# Mutating a minibinder against ribosome-binding factor A

The target was ribosome-binding factor A from Chloroflexota.

Target sequence: MNRRMDRVNMLVRQEISRILAVEMNDPRLSSLISITEVRTSRDLRSAKVYFSVFGDQDAKQDAQAALESAGGYIHRTMKRNLKLKFAPFLSFQLDESIEQGADMLDLIGRNPPRDLHDEAL

Starting binder sequence: DERIKKKAKKYIKKLKKAAKIVRNTKDKKEKRYKRAYALFALETLAFVFPDKFDKEIIKILKLLQ

Structure prediction before any mutation:
């Protein structure tokens, strides 16, 4: 297990979360947005930032657009606040795993996986 | 300092609004999803501002139950 990368991912997640909460004032970020996961590349040049939105598809689209538009600002602010000589460039991806996971659990409840039924027989 | 405090309170206001929406949601599946999203946002408040808003966090957590 690479504990150094886990700590890097946590630090990036924390700082982006703080920037979104207190340092941004974009009206398209009117909905509640949470950073759910950060995956930083091993060379530290890039990070994929997963976010979730409390809201409908319009709110999700607005948040995606605002985050992409503000990506450079978020990158520079994170670099400055963490005093990094080099900071990873950010890409933002909507995380719908809460909805997808619940849909999968509903599906499993109605139609359990075939392996479970085969073992019972 | 006061700018940060004002913005943190604005975040808390959004979170309280979300919690009330969850409480008033009738569909059980939708309520479960919305509660999970709101809980992620509550976690964010707690780790971004450690020990600053404990009373507000507890109040919001009670609304989400």
């Amino acid at each position: 297990m690479n504990r150094r990368m886990d700590r890097v991912n946590m630090l990036v997640r924390q700082e982006i979360s703080r920037i979104l909460a207190v340092e941004m004032n974009d009206p398209r970020l009117s909905s509640l947005i949470s950073i759910t996961e950060v995956r930083t590349s091993r060379d530290l040049r890039s990070a994929k930032v997963y976010f979730s939105v409390f809201g409908d598809q319009d709110a999700k689209q607005d948040a995606q657009a605002a985050l992409e538009s503000a990506g450079g600002y978020i990158h520079r602010t994170m670099k400055r606040n963490l005093k990094l000589k080099f900071a990873p460039f950010l890409s933002f991806q909507l995380d719908e795993s809460i909805e997808q996971g619940a849909d999968m659990l509903d599906l499993i409840g109605r139609n359990p996986p075939r392996d479970l039924h085969d073992e019972a027989l | 300092d006061e700018r940060i405090k004002k913005k943190a309170k604005k975040y808390i206001k959004k979170l309280k609004k979300a919690a009330k929406i969850v409480r008033n949601t009738k569909d059980k599946k939708e309520k479960r999803y919305k509660r999970a999203y709101a809980l992620f946002a509550l976690e964010t408040l707690a780790f971004v501002f450690p020990d600053k808003f404990d009373k507000e966090i507890i109040k919001i957590l009670k609304l989400l139950q």

All structures and binding effects described here were computed by a model, not measured.

## 1. Ile21Tyr

Let's talk about Ile21Tyr, in the binder's first helix, where isoleucine rested against target Phe54. The mutation made no appreciable difference to predicted binding.

Tyrosine met the same ring, while binder Lys29 lost its salt bridge to target Asp103. A larger, aromatic side chain apparently offered no net advantage, and the starting design remained the current lead.

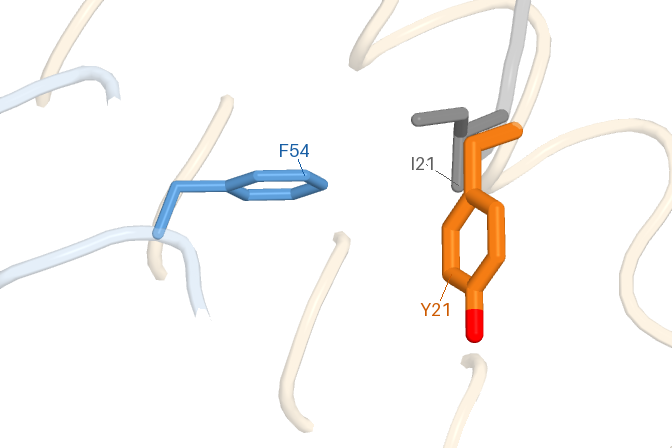
Ile21Tyr beside target Phe54, with the old side chain in gray, the new one in orange and the target in blue. Each close-up shows one of several predicted models, with close polar atoms joined by dashes; the text follows the consensus of the predictions, so the two can differ.

## 2. Phe40Leu

Phe40, in the binder's second helix, lay against target Thr36 and Ile98. The predicted effect of Phe40Leu was an increase in binding, and this mutant became the current lead.

Leucine only grazed target Ser34, Thr36, Ser52 and Ile98. Elsewhere, binder Ala38 reached target Phe54, binder Lys7 hydrogen-bonded to the backbone of target Met24, and binder Tyr37 exchanged contact with target Val53 for a hydrogen bond to Glu99. Removing the bulky ring may have let the rest of the binder settle more comfortably.

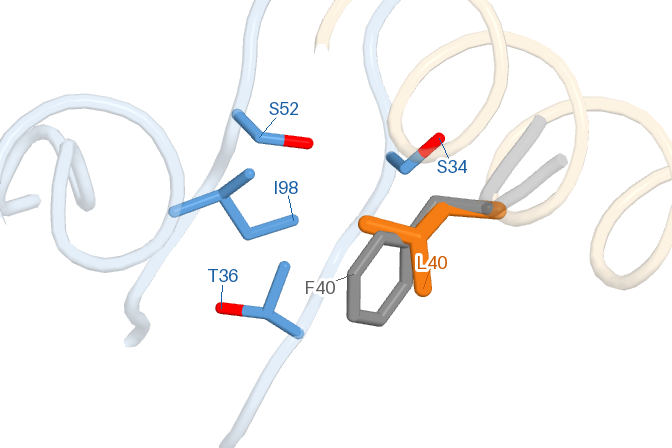
Phe40Leu with target Ser34, Thr36, Ser52 and Ile98.

## 3. Tyr33Leu

In the current lead, Tyr33 of the second helix touched target Ile98. Carrying Tyr33Leu, the binder was expected to attach about as firmly as before.

Leucine kept that contact, suggesting that it did not require a ring. Among other shifts, binder Tyr37 gained contact with target Phe54, while binder Phe47 lost contact with target Ser17. The mutation was not kept.

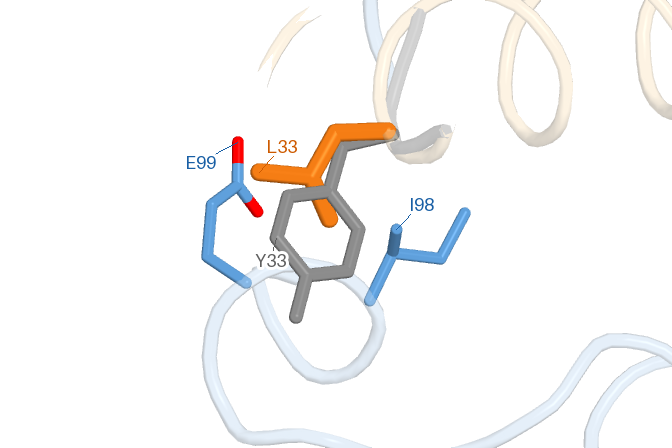
Tyr33Leu with target Ile98 and Glu99, the old binder superimposed on the new pose.

## 4. Tyr37Leu

Tyr37, one turn further along the binder's second helix, contacted target Ser52, Ile98 and Glu99 and hydrogen-bonded to that glutamate. The Tyr37Leu mutant was predicted to be better able to bind, and it became the current lead, with Phe40Leu retained.

Leucine sat against target Phe54 and Ile98. The hydrogen bond disappeared, as did the contact between binder Ala36 and target Ile98. A compact nonpolar side chain probably suited these hydrophobic neighbours, and a hydrogen bond can be worth little when water could satisfy its partners equally well.

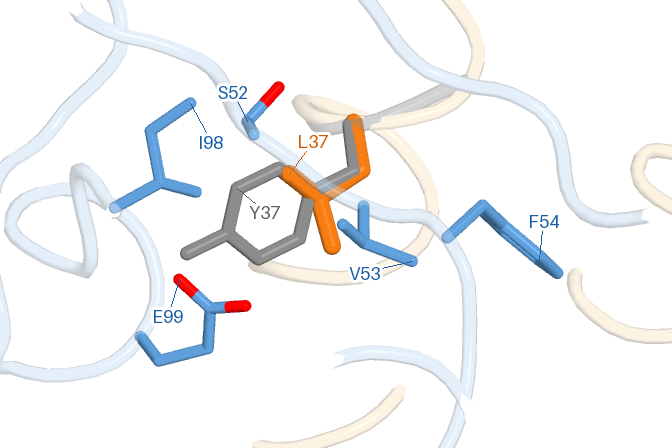
Tyr37Leu with target Ser52, Val53, Phe54, Ile98 and Glu99, the old binder superimposed on the new pose.

## 5. Phe49Val

Consider Phe49Val, in the loop after the binder's second helix, where phenylalanine leaned on target Val22. The mutation hurt predicted binding and was dropped.

Valine made no lasting contact with the target, probably because it was too short to span the gap. A new hydrogen bond from binder Lys14 to the backbone of target Leu29 evidently did not compensate.

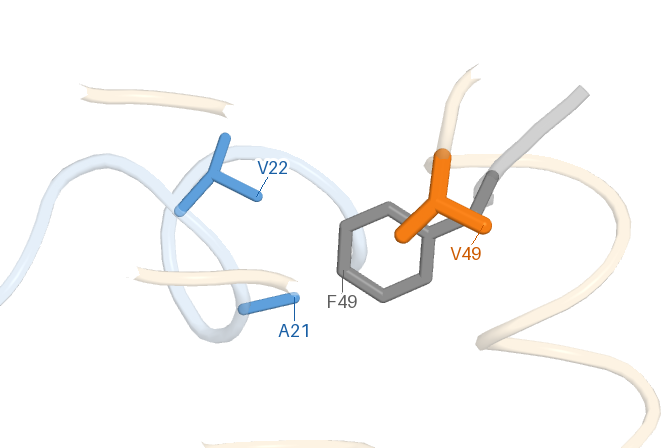
Phe49Val with target Ala21 and Val22.

## 6. Ala18Val

Ala18, in the binder's first helix, touched target Phe54. For Ala18Val, the computed change in binding was a decrease, so alanine stayed.

Valine reached both Leu32 and Phe54 of the target, but binder Arg3 lost a hydrogen bond to the backbone of target Val22. The extra bulk may have nudged the helix out of position, and valine also favors helices less than alanine does.

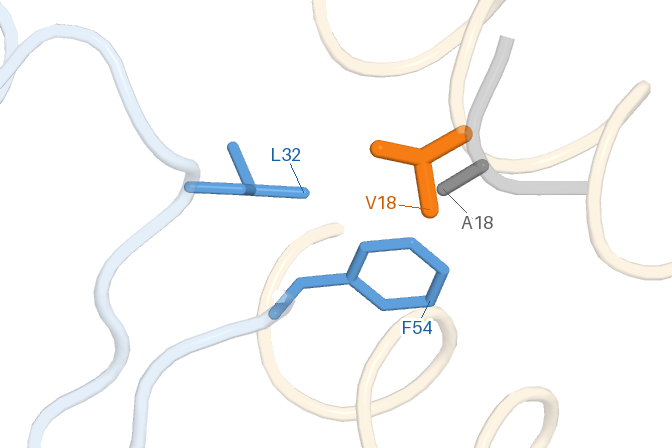
Ala18Val with target Leu32 and Phe54.

## 7. Tyr33Ile

Tyr33, in the binder's second helix, now lay against target Ile98 and Glu99. With Tyr33Ile, the binder was predicted to hold the target more firmly, and the mutation joined Tyr37Leu + Phe40Leu in the current lead.

Isoleucine contacted target Glu99 and Ala102, and binder Ala36 regained target Ile98. Since leucine had made no difference here, simply removing the ring was an incomplete explanation. Isoleucine's branching may have fitted the target helix better, although the two mutations were tested with different residues at binder position 37, which could also have mattered.

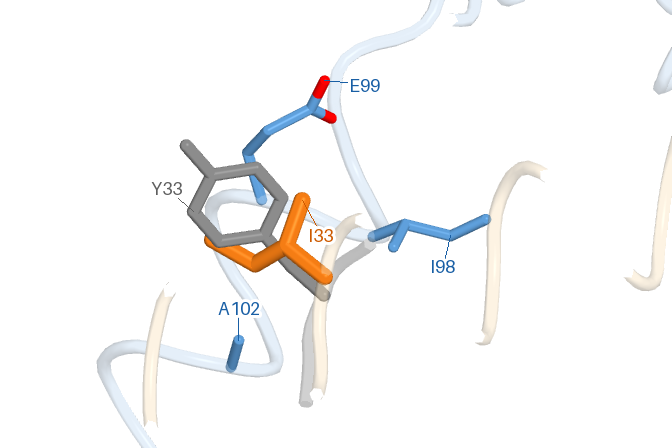
Tyr33Ile with target Ile98, Glu99 and Ala102.

## 8. Tyr11Phe

Tyr11, in the binder's first helix, rested on target Leu32. The Tyr11Phe mutant was modelled as about equally able to bind, and the current lead stood.

Phenylalanine kept target Leu32 and also touched Ala21. The two side chains differ only by a hydroxyl, so that group appeared to contribute little.

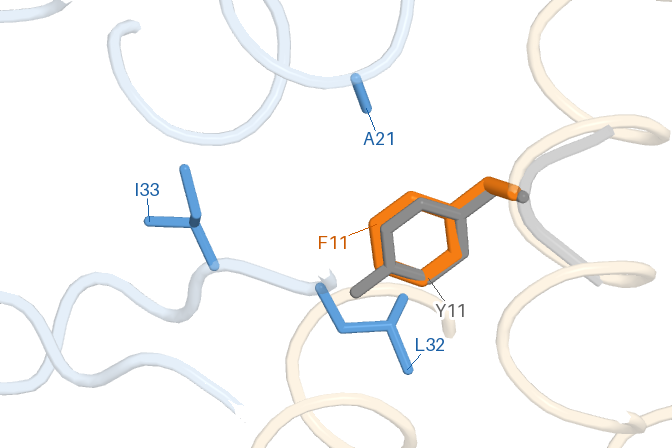
Tyr11Phe with target Ala21, Leu32 and Ile33.

## 9. Phe47Met

Let's turn to Phe47Met, near the end of the binder's second helix. Phenylalanine lay along target Arg13, Gln14 and Ser17, and its backbone hydrogen-bonded to Gln14. The mutation helped predicted binding and was added to the current lead.

Methionine touched only target Gln14, without the hydrogen bond, so the contacts did not explain the gain. One possibility is that a flexible chain suited this polar stretch of helix better than a rigid ring.

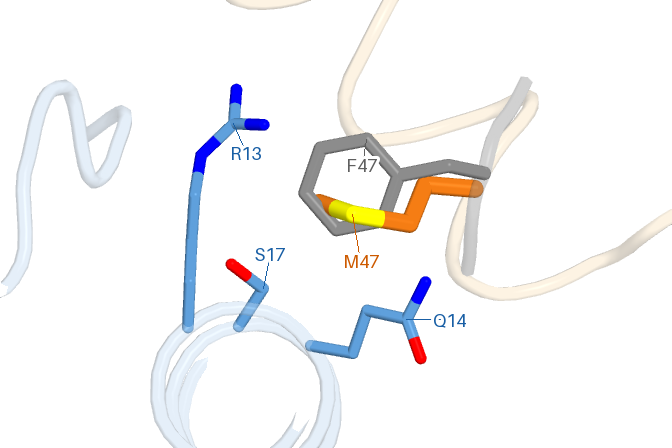
Phe47Met with target Arg13, Gln14 and Ser17.

## 10. Arg3His

Arg3, near the start of the binder's first helix, just brushed target Val22. The predicted change in binding for Arg3His was essentially none, and arginine was retained.

Histidine hydrogen-bonded to the backbone of target Val22. Helix ends often fray, which may have limited the value of a bond there.

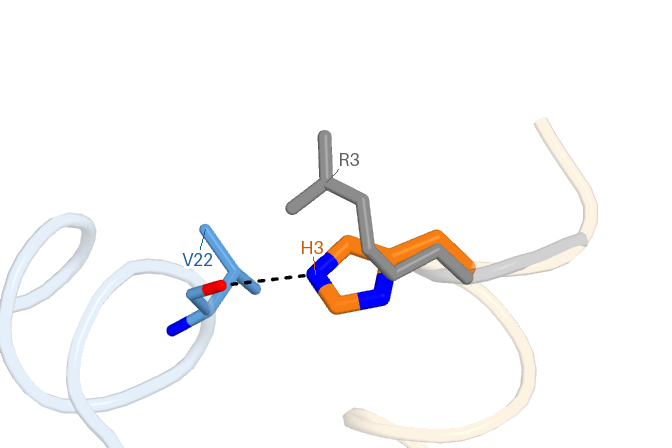
Arg3His with target Val22, the old binder superimposed on the new pose.

## 11. Lys28Pro

Lys28 began the binder's second helix and had no stable contact with the target. Carrying Lys28Pro, the binder was expected to attach with similar firmness, and the mutation was left out.

Proline formed no lasting contact either. It disrupts the middle of a helix but is often accepted in the first turn, which probably explained the tolerance.

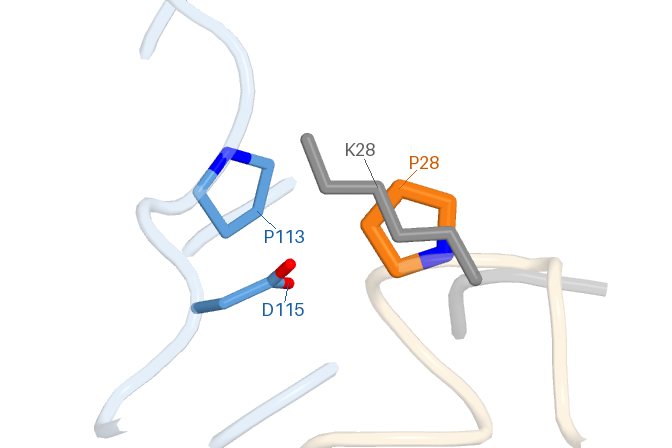
Lys28Pro with target Pro113 and Asp115.

## 12. Glu2Pro

Glu2, at the beginning of the binder's first helix, did not consistently touch the target. The Glu2Pro mutant was predicted to bind about as well as the current lead and did not replace it.

Proline likewise found no partner. Stiffening the backbone so near the chain's end seemed to matter little to the interface.

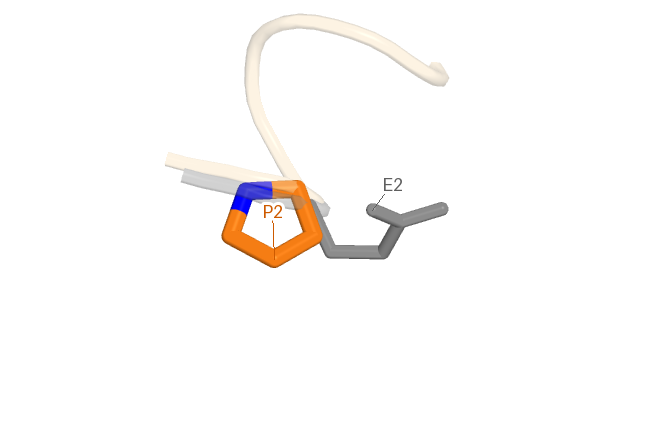
Glu2Pro, with no target residue near enough to show.

## 13. Lys55Glu

Consider Lys55Glu, a charge reversal in the binder's third helix, where lysine had no regular target partner. It left predicted binding about the same and was not adopted.

Glutamate also stayed off the target, although binder Lys29 lost contact with target Ala102. The charge was probably too far from the interface to have much influence.

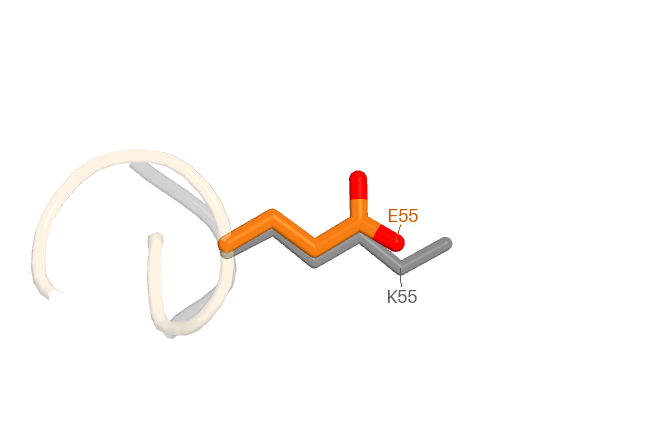
Lys55Glu, with no target residue close enough to appear.

## 14. Asp27Ser

Asp27, in the loop joining the binder's first two helices, made no persistent target contact. For Asp27Ser, the computed change in binding was negligible, so aspartate stayed.

Serine did not engage the target either. Both are small polar residues common just before a helix, and they may have served the loop equally well.

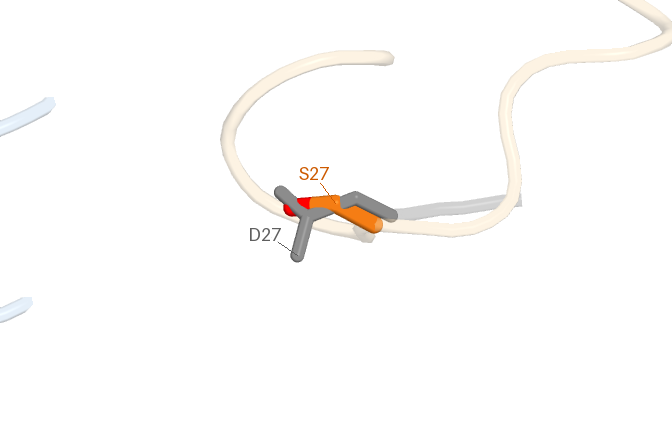
Asp27Ser, with no target residue within drawing range.

## 15. Glu43Asp

Glu43, in the binder's second helix, formed a salt bridge with target Arg13. With Glu43Asp, the binder was predicted to hold on about as firmly, and the current lead was unchanged.

Aspartate preserved the salt bridge despite being one carbon shorter. The long, flexible arginine could presumably accommodate either acid.

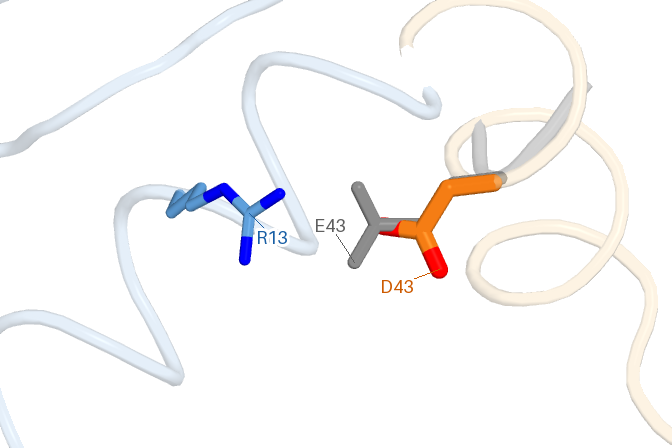
Glu43Asp with target Arg13.

## 16. Lys7Leu

Lys7, in the binder's first helix, lay against target Val22 and hydrogen-bonded to target Asn25 and the backbone of Met24. The Lys7Leu mutant was modelled as less able to bind and was set aside.

Leucine still touched target Val22, and binder Tyr11 picked up target Ala21, but the hydrogen bonds were gone. Lysine had apparently done two jobs, packing with its carbon chain and bonding with its amino group, and leucine could do only the first.

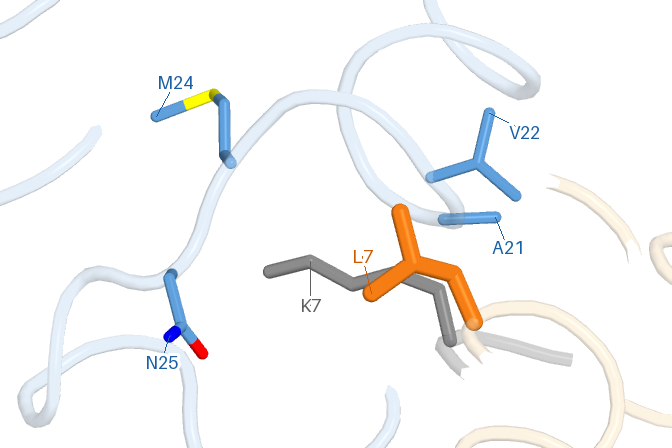
Lys7Leu with target Ala21, Val22, Met24 and Asn25.

## 17. Ile12Ala

Let's look at Ile12Ala, in the binder's first helix, where isoleucine had no sustained contact with the target. The mutation weakened predicted binding, so isoleucine stayed.

Alanine had no target partner either, yet binder Lys7 lost its hydrogen bond to the backbone of target Met24, while binder Phe49 gained contact with target Ala21. Isoleucine may have supported the binder's own packing, holding other residues in position for the interface.

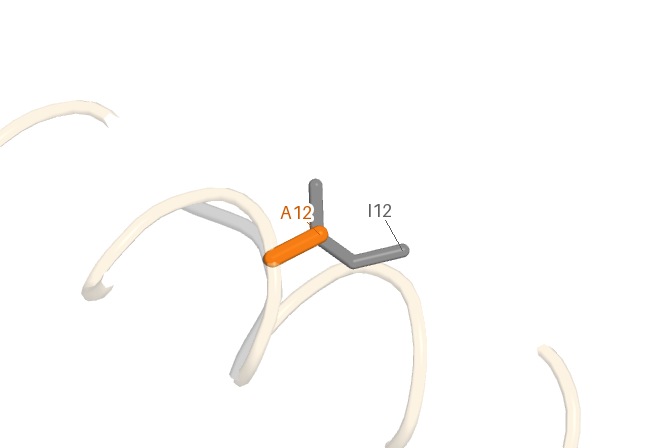
Ile12Ala, with no target residue near enough to show.

## 18. Lys34Gln

Lys34, in the binder's second helix, ran alongside target Phe54. The predicted effect of Lys34Gln on binding was close to none, and lysine was kept.

Glutamine touched the same ring. The contact probably relied on the carbon segment both side chains share more than on a positive charge.

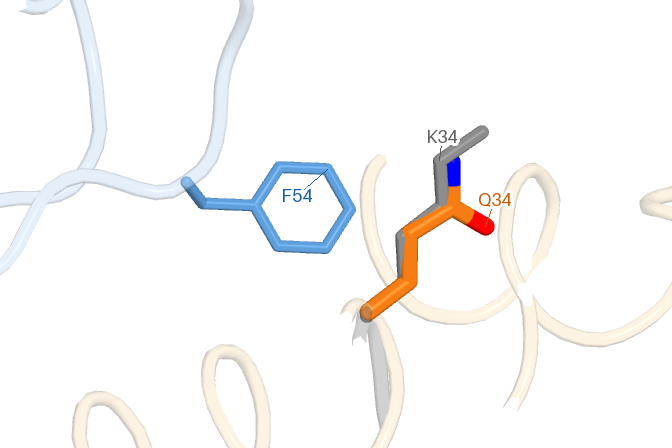
Lys34Gln with target Phe54.

## 19. Arg32Ala

Arg32, in the binder's second helix, had formed a salt bridge with target Asp106 in the starting design but had no stable partner in the current lead. Carrying Arg32Ala, the binder was expected to attach with much the same firmness.

Alanine also made no lasting contact, and with the salt bridge already absent there was probably little to lose. The mutation was not carried forward.

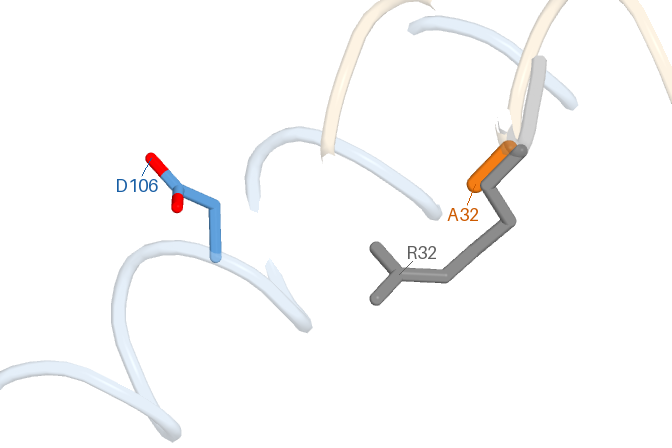
Arg32Ala with target Asp106.

## The final design and what the target favored

The best design was Tyr33Ile + Tyr37Leu + Phe40Leu + Phe47Met. Its predicted binding was far better than that of the starting design, and its interface was modelled with confidence.

Final binder sequence: DERIKKKAKKYIKKLKKAAKIVRNTKDKKEKRIKRALALLALETLAMVFPDKFDKEIIKILKLLQ

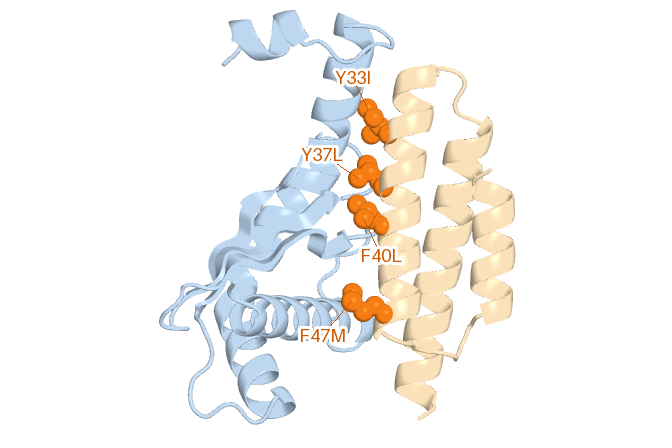
The whole final complex, with the target in pale blue, the binder in pale orange and the side chains that differ from the start as orange spheres.

The predictions favored medium-sized, nonaromatic hydrophobic side chains along the binder's second helix. In the final complex, binder Ile33 met target Glu99 and Ala102, Leu37 met target Phe54, Leu40 met target Ile98, and Met47 met target Gln14. Each replaced an aromatic residue and improved predicted binding as a single step, although leucine at position 33 had brought no gain in an earlier background.

Much of the modelled interface gathered around hydrophobic target residues. Target Phe54 was surrounded by binder Ala18, Ile21, Val22, Lys34, Leu37 and Ala38. Target Leu32 was covered by binder Tyr11, Lys14, Leu15 and Ala41, and target Val22 by binder Ile4, Lys7 and Phe49. The preferred size depended on the site, with small alanine favored over valine at binder position 18 and large phenylalanine favored over valine at position 49.

Among the polar contacts, the predictions favored lysine at binder position 7, where it could hydrogen-bond to the target's loop at Met24 and Asn25. Either acidic residue served at binder position 43, opposite target Arg13, though removing that charge was never tested. Mutations at binder positions 2, 27, 28, 32 and 55, which lacked stable target contacts, offered no predicted benefit.

The predictions argued against adding bulk at binder position 18, shortening Phe49, giving up the polar tip of Lys7, or trimming Ile12, which seemed to matter without touching the target. Overall, they favored side chains that fitted the available space, even when those touched less of the target.